Substitutions in a nanobody designed against a DUF3126 protein

The target is a DUF3126 family protein from Alphaproteobacteria, possibly one domain of it. The site spans several strands, nearby loops and a helical turn, mixing hydrophobic and acidic side chains.

Target sequence: MNANETDKLQAYLQSKFSNTNIRLIRRPKADDSVEVMLANEFIGLVYKDDDEGEISYQFQMAIIEEDLG

Starting nanobody: QVQLQESGGGLVQAGGSLRLSCAASGNTFGILRMGWYRQAPGKERELVASITSRAIIKYADSVKGRFTISRDNAKNTVYLQMNSLKPEDTAVYYCAAKVLVPPSGGLPLYVIYDYWGQGTQVTVSS

The predicted pose of the binder on its target:
């Protein structure tokens, strides 16, 4: 994902969840995905799916039992 | 793929200290939890300490107050400071990580996969 695309996704998620502490972080080795941060906490990723020019994005949050309390 | 490399094990007298390190390398995207397990001869592998991406820390009761887990996110490294070591702490210590990994074979969803180190021997003499 490029920087402009990442900025649009960040703005979308911030608006959708009414939370400006949501940040998207690009990593050099992750071509089709970005990390989703809530403040300084990793909460998931956005994966870009390009199916023959049909672009969609999937937000995946993985929740492990230890994080539930 | 993620590789975990333990270091810092060895022989130490009772009451002594050791610091274990575990460095994650390879595709370290999406680490959800890192931690330490140990296995003494003839015993089942048991959790010693873990820390999640939310900084939730858990310790085995037998090590509380003596061991401290910490992490350096910039280096993808977790540490176990082991103080006041006892002979019953003698075991092979394994680093483990739960990682959200990219799909194999073109599936659209990332999956949670468990990675393990090769282990490092800790021996505490009386």
């Amino acid at each position: 994902m490029n920087a402009n695309e990442t900025d649009k996704l960040q703005a979308y998620l911030q608006s959708k969840f009414s939370n400006t502490n949501i940040r998207l972080i690009r990593r050099p080795k992750a071509d089709d995905s970005v990390e989703v941060m809530l403040a300084n906490e990793f909460i998931g990723l956005v994966y870009k799916d390009d199916d023959e020019g049909e672009i969609s994005y999937q937000f995946q949050m993985a929740i492990i039992e230890e994080d539930l309390g | 793929q993620v590789q975990l490399q333990e270091s810092g094990g060895g022989l130490v007298q009772a009451g002594g200290s050791l610091r274990l390190s575990c460095a994650a390398s390879g595709n370290t995207f999406g680490i959800l939890r890192m931690g330490w397990y140990r296995q003494a001869p003839g015993k089942e592998r048991e959790l010693v300490a873990s820390i999640t991406s939310r900084a939730i820390i858990k310790y085995a009761d037998s090590v509380k107050g003596r061991f401290t887990i910490s992490r350096d996110n910039a280096k993808n490294t977790v540490y176990l400071q082991m103080n006041s070591l006892k002979p019953e702490d003698t075991a092979v210590y394994y680093c483990a990580a739960k990682v959200l990994v990219p799909p194999s074979g073109g599936l659209p969803l990332y999956v949670i996969y468990d990675y393990w180190g090769q282990g490092t021997q800790v021996t505490v003499s009386s």

Residues are numbered sequentially along each chain, not by an antibody scheme. Every structure and binding effect here comes from computation rather than experiment. Substitutions are always in the binder, and each mutant is compared with the parent sequence, the best design so far.

1. What happens to predicted binding with phenylalanine 29 to tyrosine and tyrosine 110 to alanine? In CDR1, Phe29 lies against target Arg27, Ala30, Ser33, Val34, Glu35 and Leu45; in CDR3, Tyr110 meets target Leu45, Tyr47 and Gln60. It improves, and this mutant becomes the parent. Tyr29 keeps only Arg27, and Ala110 only a backbone hydrogen bond to Gln60. Less bulk may let the loops resettle: binder Gly30 now bonds to target Glu35, and binder Leu100 and Pro102 reach target Phe42 and Leu45, respectively.

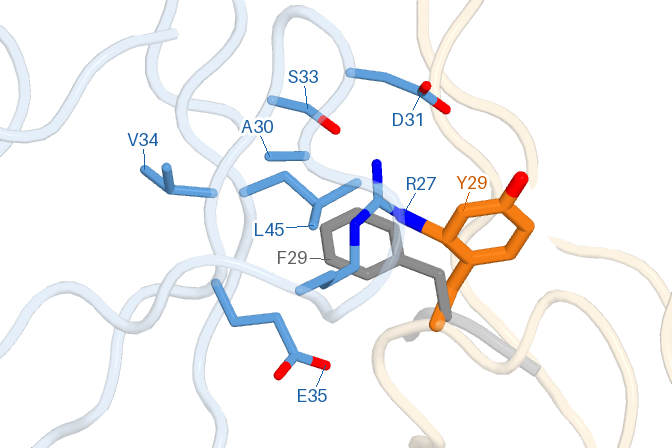
Phenylalanine 29 to tyrosine near target Arg27, Glu35 and Leu45, with the old side chain gray, the new one orange and target residues blue. These views use one predicted model apiece and draw its polar contacts as dashes; some don't hold up in repeat predictions, and the text doesn't count them.

2. Is a mutant with asparagine 27 to serine and arginine 54 to histidine predicted to hold on as well? Asn27 grazes target Lys29, while Arg54 in CDR2 rests on target Glu41 and Asp67, bonding to the latter's backbone. Yes, about as well, and the parent stays. Ser27 has no steady partner. His54 touches both acids and hydrogen-bonds to Glu41, perhaps trading one bond for another.

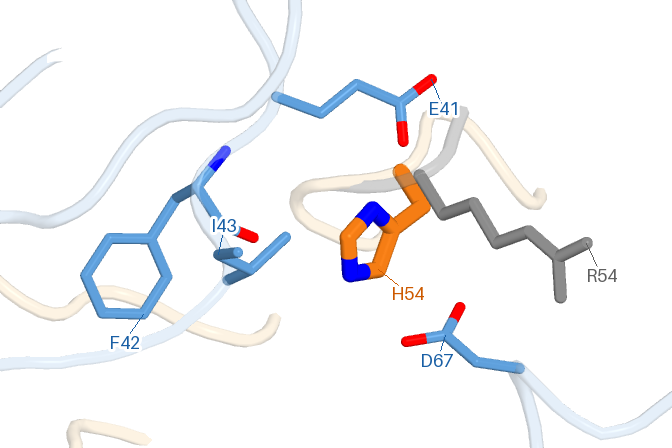
Arginine 54 to histidine near target Glu41 and Asp67.

3. Is predicted binding lower or higher after tyrosine 29 to phenylalanine, glycine 30 to isoleucine, leucine 32 to glutamine and leucine 100 to isoleucine? Tyr29 touches target Arg27, Gly30 bonds to target Glu35, and both leucines cover the hydrophobic patch around target Phe42 and Ala62. Much lower, so the parent stays. No reliable bound arrangement emerges. Polar glutamine on that patch is one plausible cause, but no substitution is isolated.

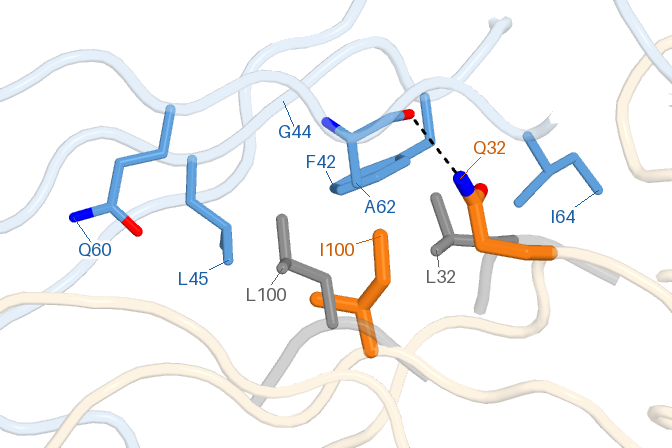
Leucine 100 to isoleucine and leucine 32 to glutamine near target Phe42, Leu45, Ala62 and Ile64.

4. What is the computed verdict on arginine 54 to glycine and lysine 58 to asparagine? Arg54 contacts target Glu41 and Asp67; Lys58, also in CDR2, has no lasting partner. Favorable: stronger binding, and both are kept. The Gly54 backbone bonds to Glu41, and Asn58 to target Glu66. Binder Ser50 and Thr52 gain bonds to Glu66 and Glu41, and binder Arg33 a salt bridge to Asp67. These may outweigh Thr52's lost bond to Asp67 and reduced packing on target Ile64.

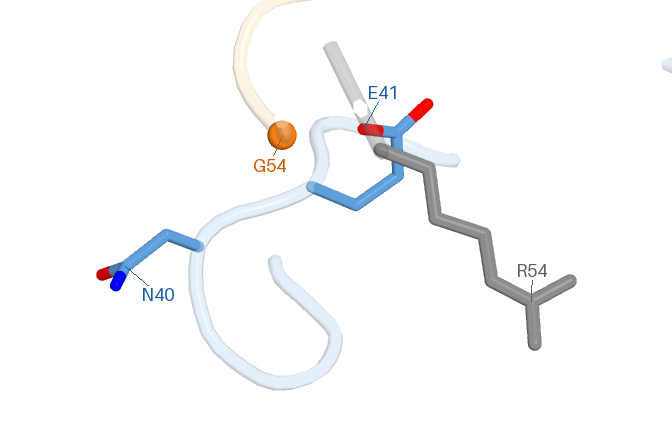
Arginine 54 to glycine near target Asn40 and Glu41, with the old binder laid onto the new pose.

5. What happens to predicted binding with serine 50 to tyrosine, threonine 52 to arginine, leucine 109 to tyrosine and alanine 110 to leucine? Ser50 and Thr52 hydrogen-bond to target Glu66 and Glu41, respectively, while Leu109 and Ala110 meet target Gln60. It gets much weaker, and all four are dropped. The complex cannot be modelled with confidence. Every replacement is larger, so crowding is a reasonable guess.

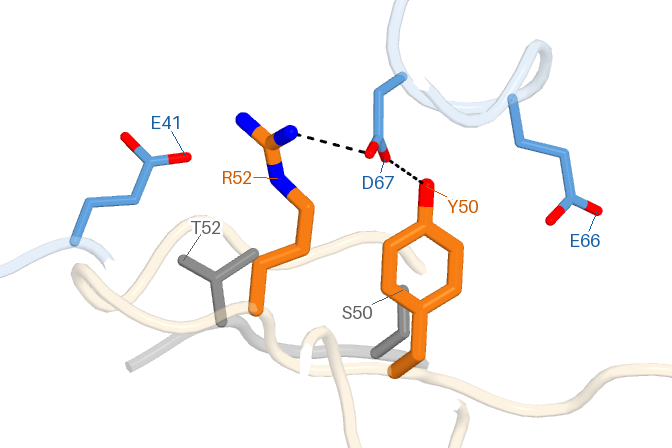
Threonine 52 to arginine and serine 50 to tyrosine near target Glu41, Glu66 and Asp67.

6. Is the binder predicted to hold on as well with glycine 30 to serine, arginine 33 to serine, valine 99 to glutamine and leucine 109 to arginine? Gly30 bonds to target Glu35, Arg33 forms salt bridges with target Glu66 and Asp67, Val99 has no steady contact, and Leu109 leans on target Gln60. Yes, and even better, giving a new parent. Ser30 adds a side-chain bond to Glu35 and touches target Phe42, and Ser33 bonds to Glu66. Gln99 stays free, and Arg109 only brushes the target. Binder Leu32 regains target Ile64, and binder Thr52 switches its bond from target Glu41 to Asp67. Better fit may offset the lost salt bridges and other hydrogen bonds.

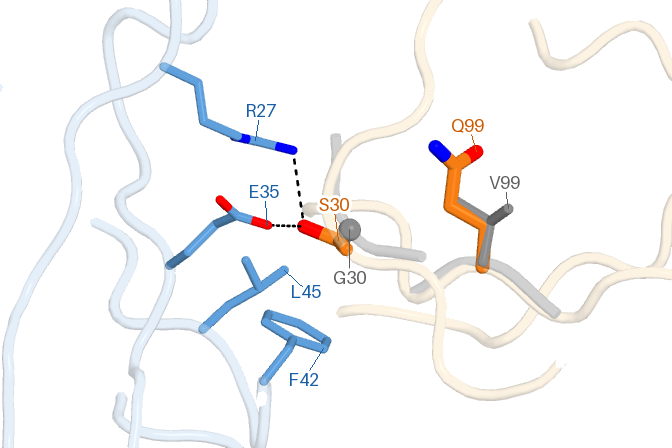
Glycine 30 to serine and valine 99 to glutamine, with target Arg27, Glu35, Phe42 and Leu45.

7. Is predicted binding lower or higher after serine 33 to methionine and serine 53 to lysine? Ser33 bonds to target Glu66, and Ser53 to the backbone of target Phe42. Neither; it is essentially the same, and the parent stays. Met33 lies against target Ile64 and Glu66. Lys53 keeps the backbone bond and adds salt bridges to target Glu41 and Asp67, but binder Lys98 loses its bridge to Glu66. Gains and losses may cancel.

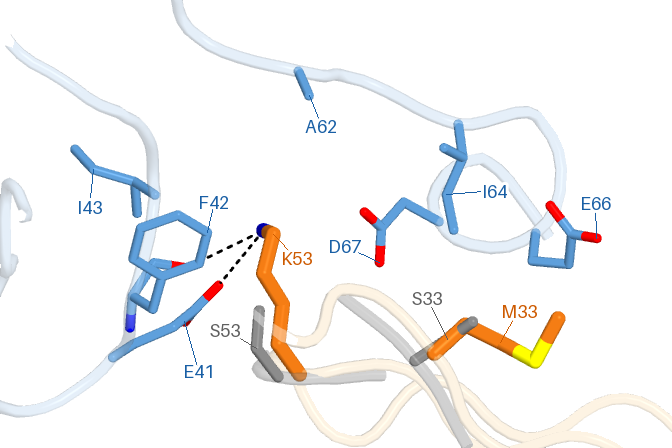
Serine 53 to lysine and serine 33 to methionine near target Glu41, Phe42, Ile64, Glu66 and Asp67.

8. What is the computed verdict on isoleucine 31 to leucine and leucine 32 to phenylalanine? Ile31 skims target Phe42, while Leu32 nestles against target Phe42, Ala62 and Ile64. Unfavorable: much weaker binding, so neither is kept. Leu31 loses contact, and Phe32 keeps the same partners. Binder Lys98 loses its salt bridge, but mutant 7 tolerates that, so the contacts do not explain so large a drop.

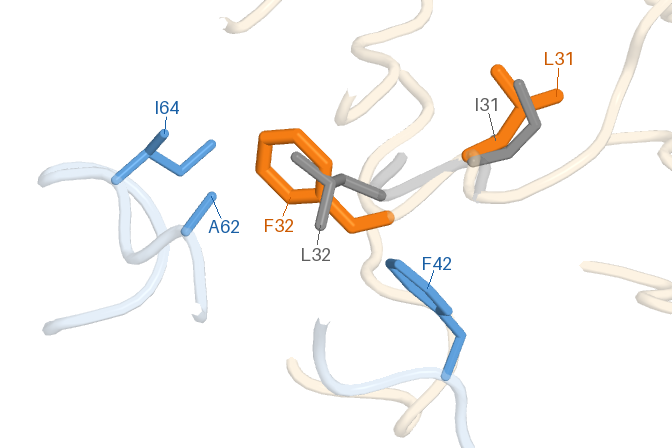
Leucine 32 to phenylalanine and isoleucine 31 to leucine near target Phe42, Ala62 and Ile64.

9. What happens to predicted binding with isoleucine 31 to methionine, serine 53 to arginine and proline 103 to valine? Ile31 and Ser53 meet target Phe42, and Pro103 in CDR3 rests on target Tyr47. It gets weaker, and the parent stays. Met31 still skims Phe42, and Arg53 adds a bond to the backbone of target Ala62 and a salt bridge to target Asp67. However, binder Thr52 and Ile56 lose Asp67, and Val103 leaves Tyr47, which may cost more.

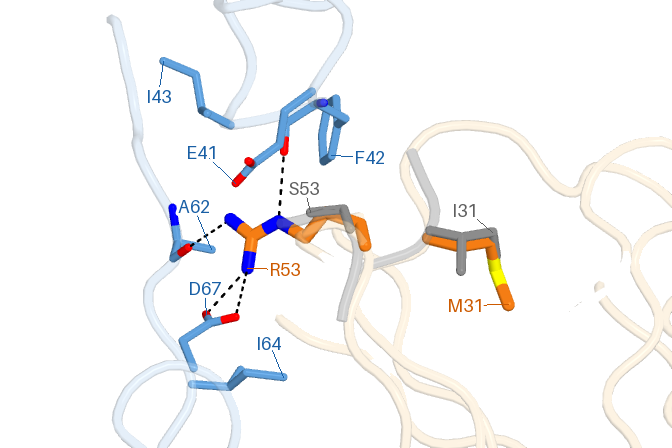
Serine 53 to arginine and isoleucine 31 to methionine near target Phe42, Ala62 and Asp67.

10. Is a mutant with tyrosine 29 to valine and threonine 52 to serine predicted to hold on as well? Tyr29 now touches target Arg27, Pro28 and Glu35; Thr52 sits against target Glu66 and Asp67, bonding to the latter. No, it holds on less well and is set aside. Val29 reaches only Arg27, and Ser52 keeps the bond without the packing. Both smaller side chains probably cover too little surface.

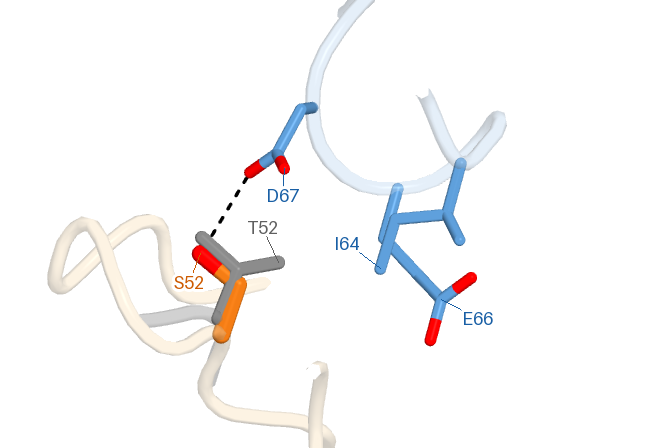
Threonine 52 to serine near target Ile64, Glu66 and Asp67.

11. Is predicted binding lower or higher after alanine 55 to glycine? This CDR2 alanine has no steady target contact. Neither; it is essentially the same, and alanine stays. Glycine makes no contact either, so the methyl group seems to matter little.

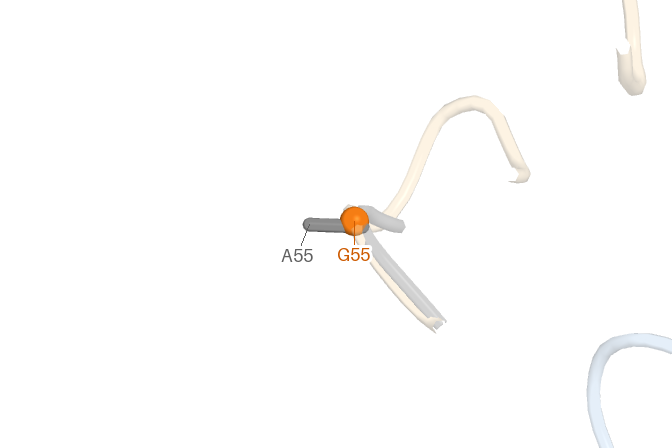
Alanine 55 to glycine, with no target residue close enough to draw.

12. What is the computed verdict on serine 104 to glycine, leucine 107 to glutamate and tyrosine 113 to lysine? None of these CDR3 residues touches the target consistently. Favorable: stronger binding, and all three are carried forward. The replacements make no steady contacts either, although binder Ser50 regains a bond to target Glu66. The effect may be indirect, perhaps through loop shape.

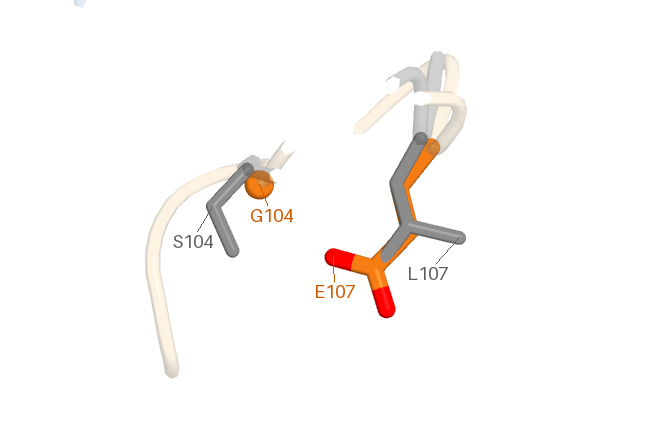
Serine 104 to glycine and leucine 107 to glutamate, with no target residue close enough to draw.

13. What happens to predicted binding with glycine 54 to arginine, asparagine 58 to histidine and lysine 98 to phenylalanine? Gly54 grazes target Glu41, Asn58 bonds to the backbone of target Glu66, and Lys98 in CDR3 lies along target Ile64 and forms a salt bridge with Glu66. It gets much weaker, and the parent stays. Arg54 engages Glu41 and target Asp67, and His58 keeps the backbone bond, but Phe98 finds no partner. Binder Ser33 and Ser53 also lose their bonds, suggesting wider disruption of the polar network.

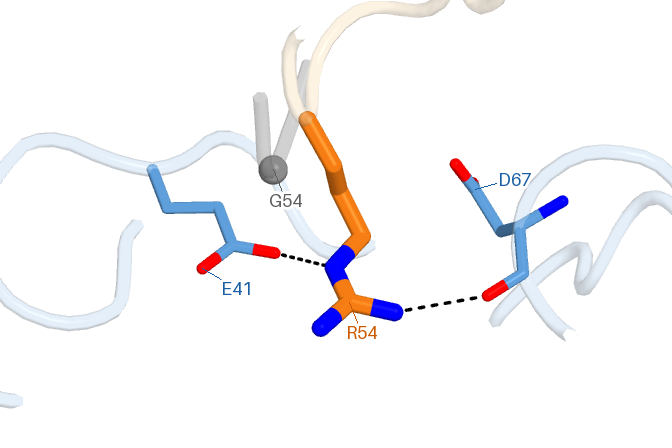
Glycine 54 to arginine near target Glu41 and Asp67.

14. Is the binder predicted to hold on as well with serine 33 to histidine and proline 103 to tyrosine? Ser33 bonds to target Glu66, and Pro103 rests on target Tyr47. No, far less well, so both are dropped. His33 meets target Ile64 and Asp67 instead, and Tyr103 has no steady contact. Despite some new contacts elsewhere, binder Ser50 and Thr52 lose Glu66, and binder Leu32 loses target Ala62. The larger rings may shift the binder's seating.

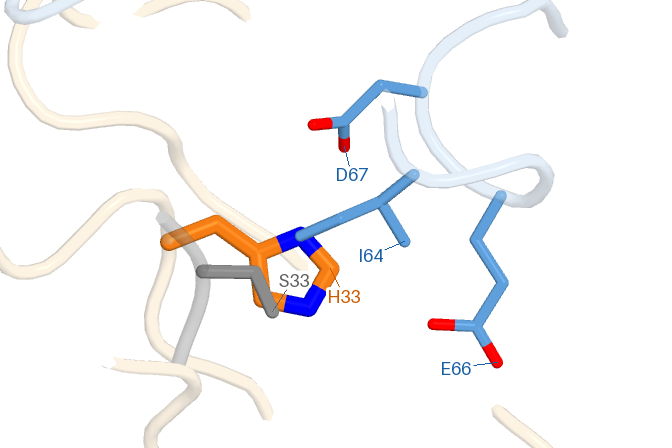
Serine 33 to histidine near target Ile64, Glu66 and Asp67.

15. Is predicted binding lower or higher after proline 108 to isoleucine? This CDR3 proline only brushes target Tyr47. Neither; it is essentially the same, and proline stays. Isoleucine touches Tyr47 just as lightly, suggesting a peripheral position.

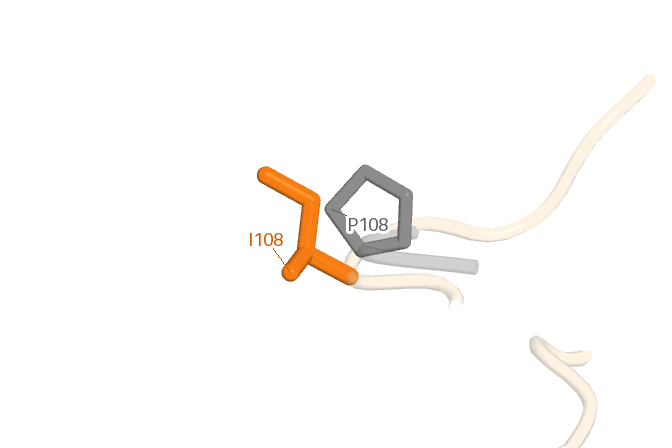
Proline 108 to isoleucine, with no target residue close enough to draw.

16. What is the computed verdict on serine 30 to proline and alanine 110 to valine? Ser30 bonds to target Glu35 through backbone and side chain, and the Ala110 backbone bonds to target Gln60. Unfavorable: much weaker binding, and the parent stays. Pro30 lies against target Glu35, Phe42 and Leu45, and Val110 against target Tyr47 and Gln60, but those bonds vanish; proline has no backbone NH to donate. Binder Tyr29 also leaves target Arg27 and Pro28. The added packing apparently cannot compensate.

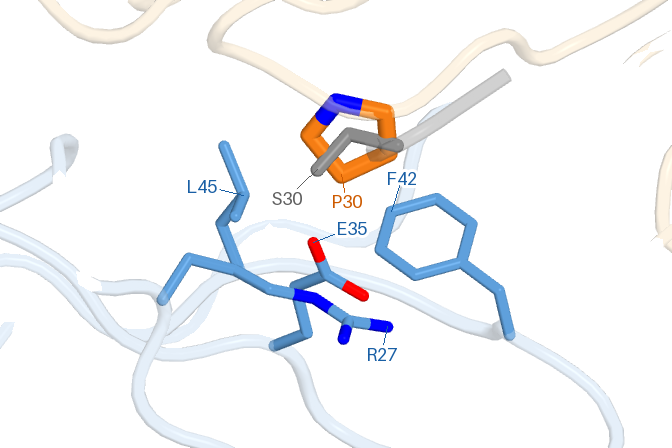
Serine 30 to proline near target Glu35, Phe42 and Leu45.

17. What happens to predicted binding with proline 102 to glycine? This CDR3 proline sits against target Ser33 and Leu45. It improves, and glycine is kept. Gly102 trades that packing for a backbone hydrogen bond to target Asp31, probably enabled by its free NH and greater flexibility.

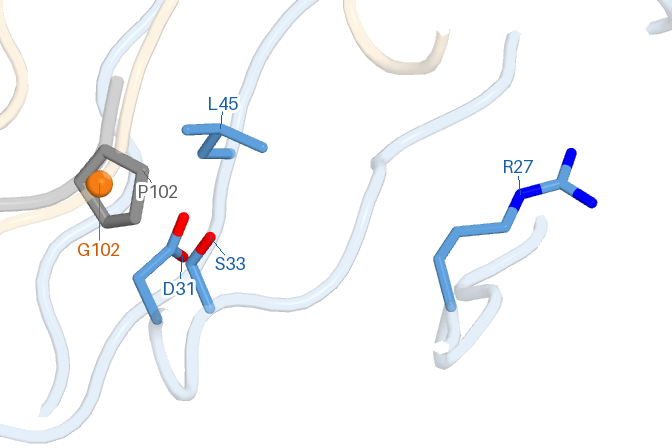
Proline 102 to glycine near target Asp31, Ser33 and Leu45.

Mutant 17 is the best design overall, with a confidently modelled interface and far stronger predicted binding than the start. It combines the substitutions of mutants 1, 4, 6, 12 and 17.

Final sequence: QVQLQESGGGLVQAGGSLRLSCAASGNTYSILSMGWYRQAPGKERELVASITSGAIINYADSVKGRFTISRDNAKNTVYLQMNSLKPEDTAVYYCAAKQLVGPGGGEPRAVIKDYWGQGTQVTVSS

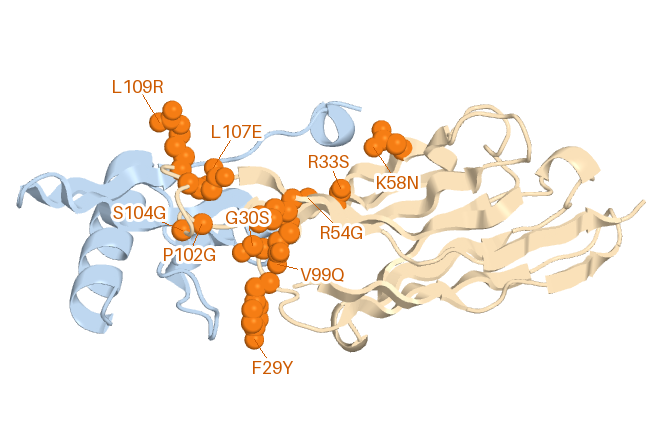
The final complex, with the target pale blue, the binder pale orange and side chains that differ from the start as orange spheres.

The predictions favor aliphatic side chains, binder Leu32, Leu100 and Ile112, over the hydrophobic patch of target Phe42, Leu45, Ala62 and Ile64. At its edges, binder Tyr29 meets target Arg27 and Pro28, and binder Pro103 meets target Tyr47. Target Glu66 and Asp67 suit a network of small polar binder residues, Ser33, Ser50, Thr52 and Asn58, supported by the charge of Lys98 and the packing of Ile56. Small residues also suit the bonds involving a backbone: binder Ser30 with target Glu35, Ser53 with target Phe42, Gly102 with target Asp31, and Ala110 with target Gln60.

The predictions discourage isoleucine or proline at binder position 30, more bulk at 110, and replacing Leu32, Lys98 or Pro103, although these changes all come in combinations that obscure individual effects. Despite the site's acids, no mutant that adds a salt bridge through a new lysine or arginine improves predicted binding.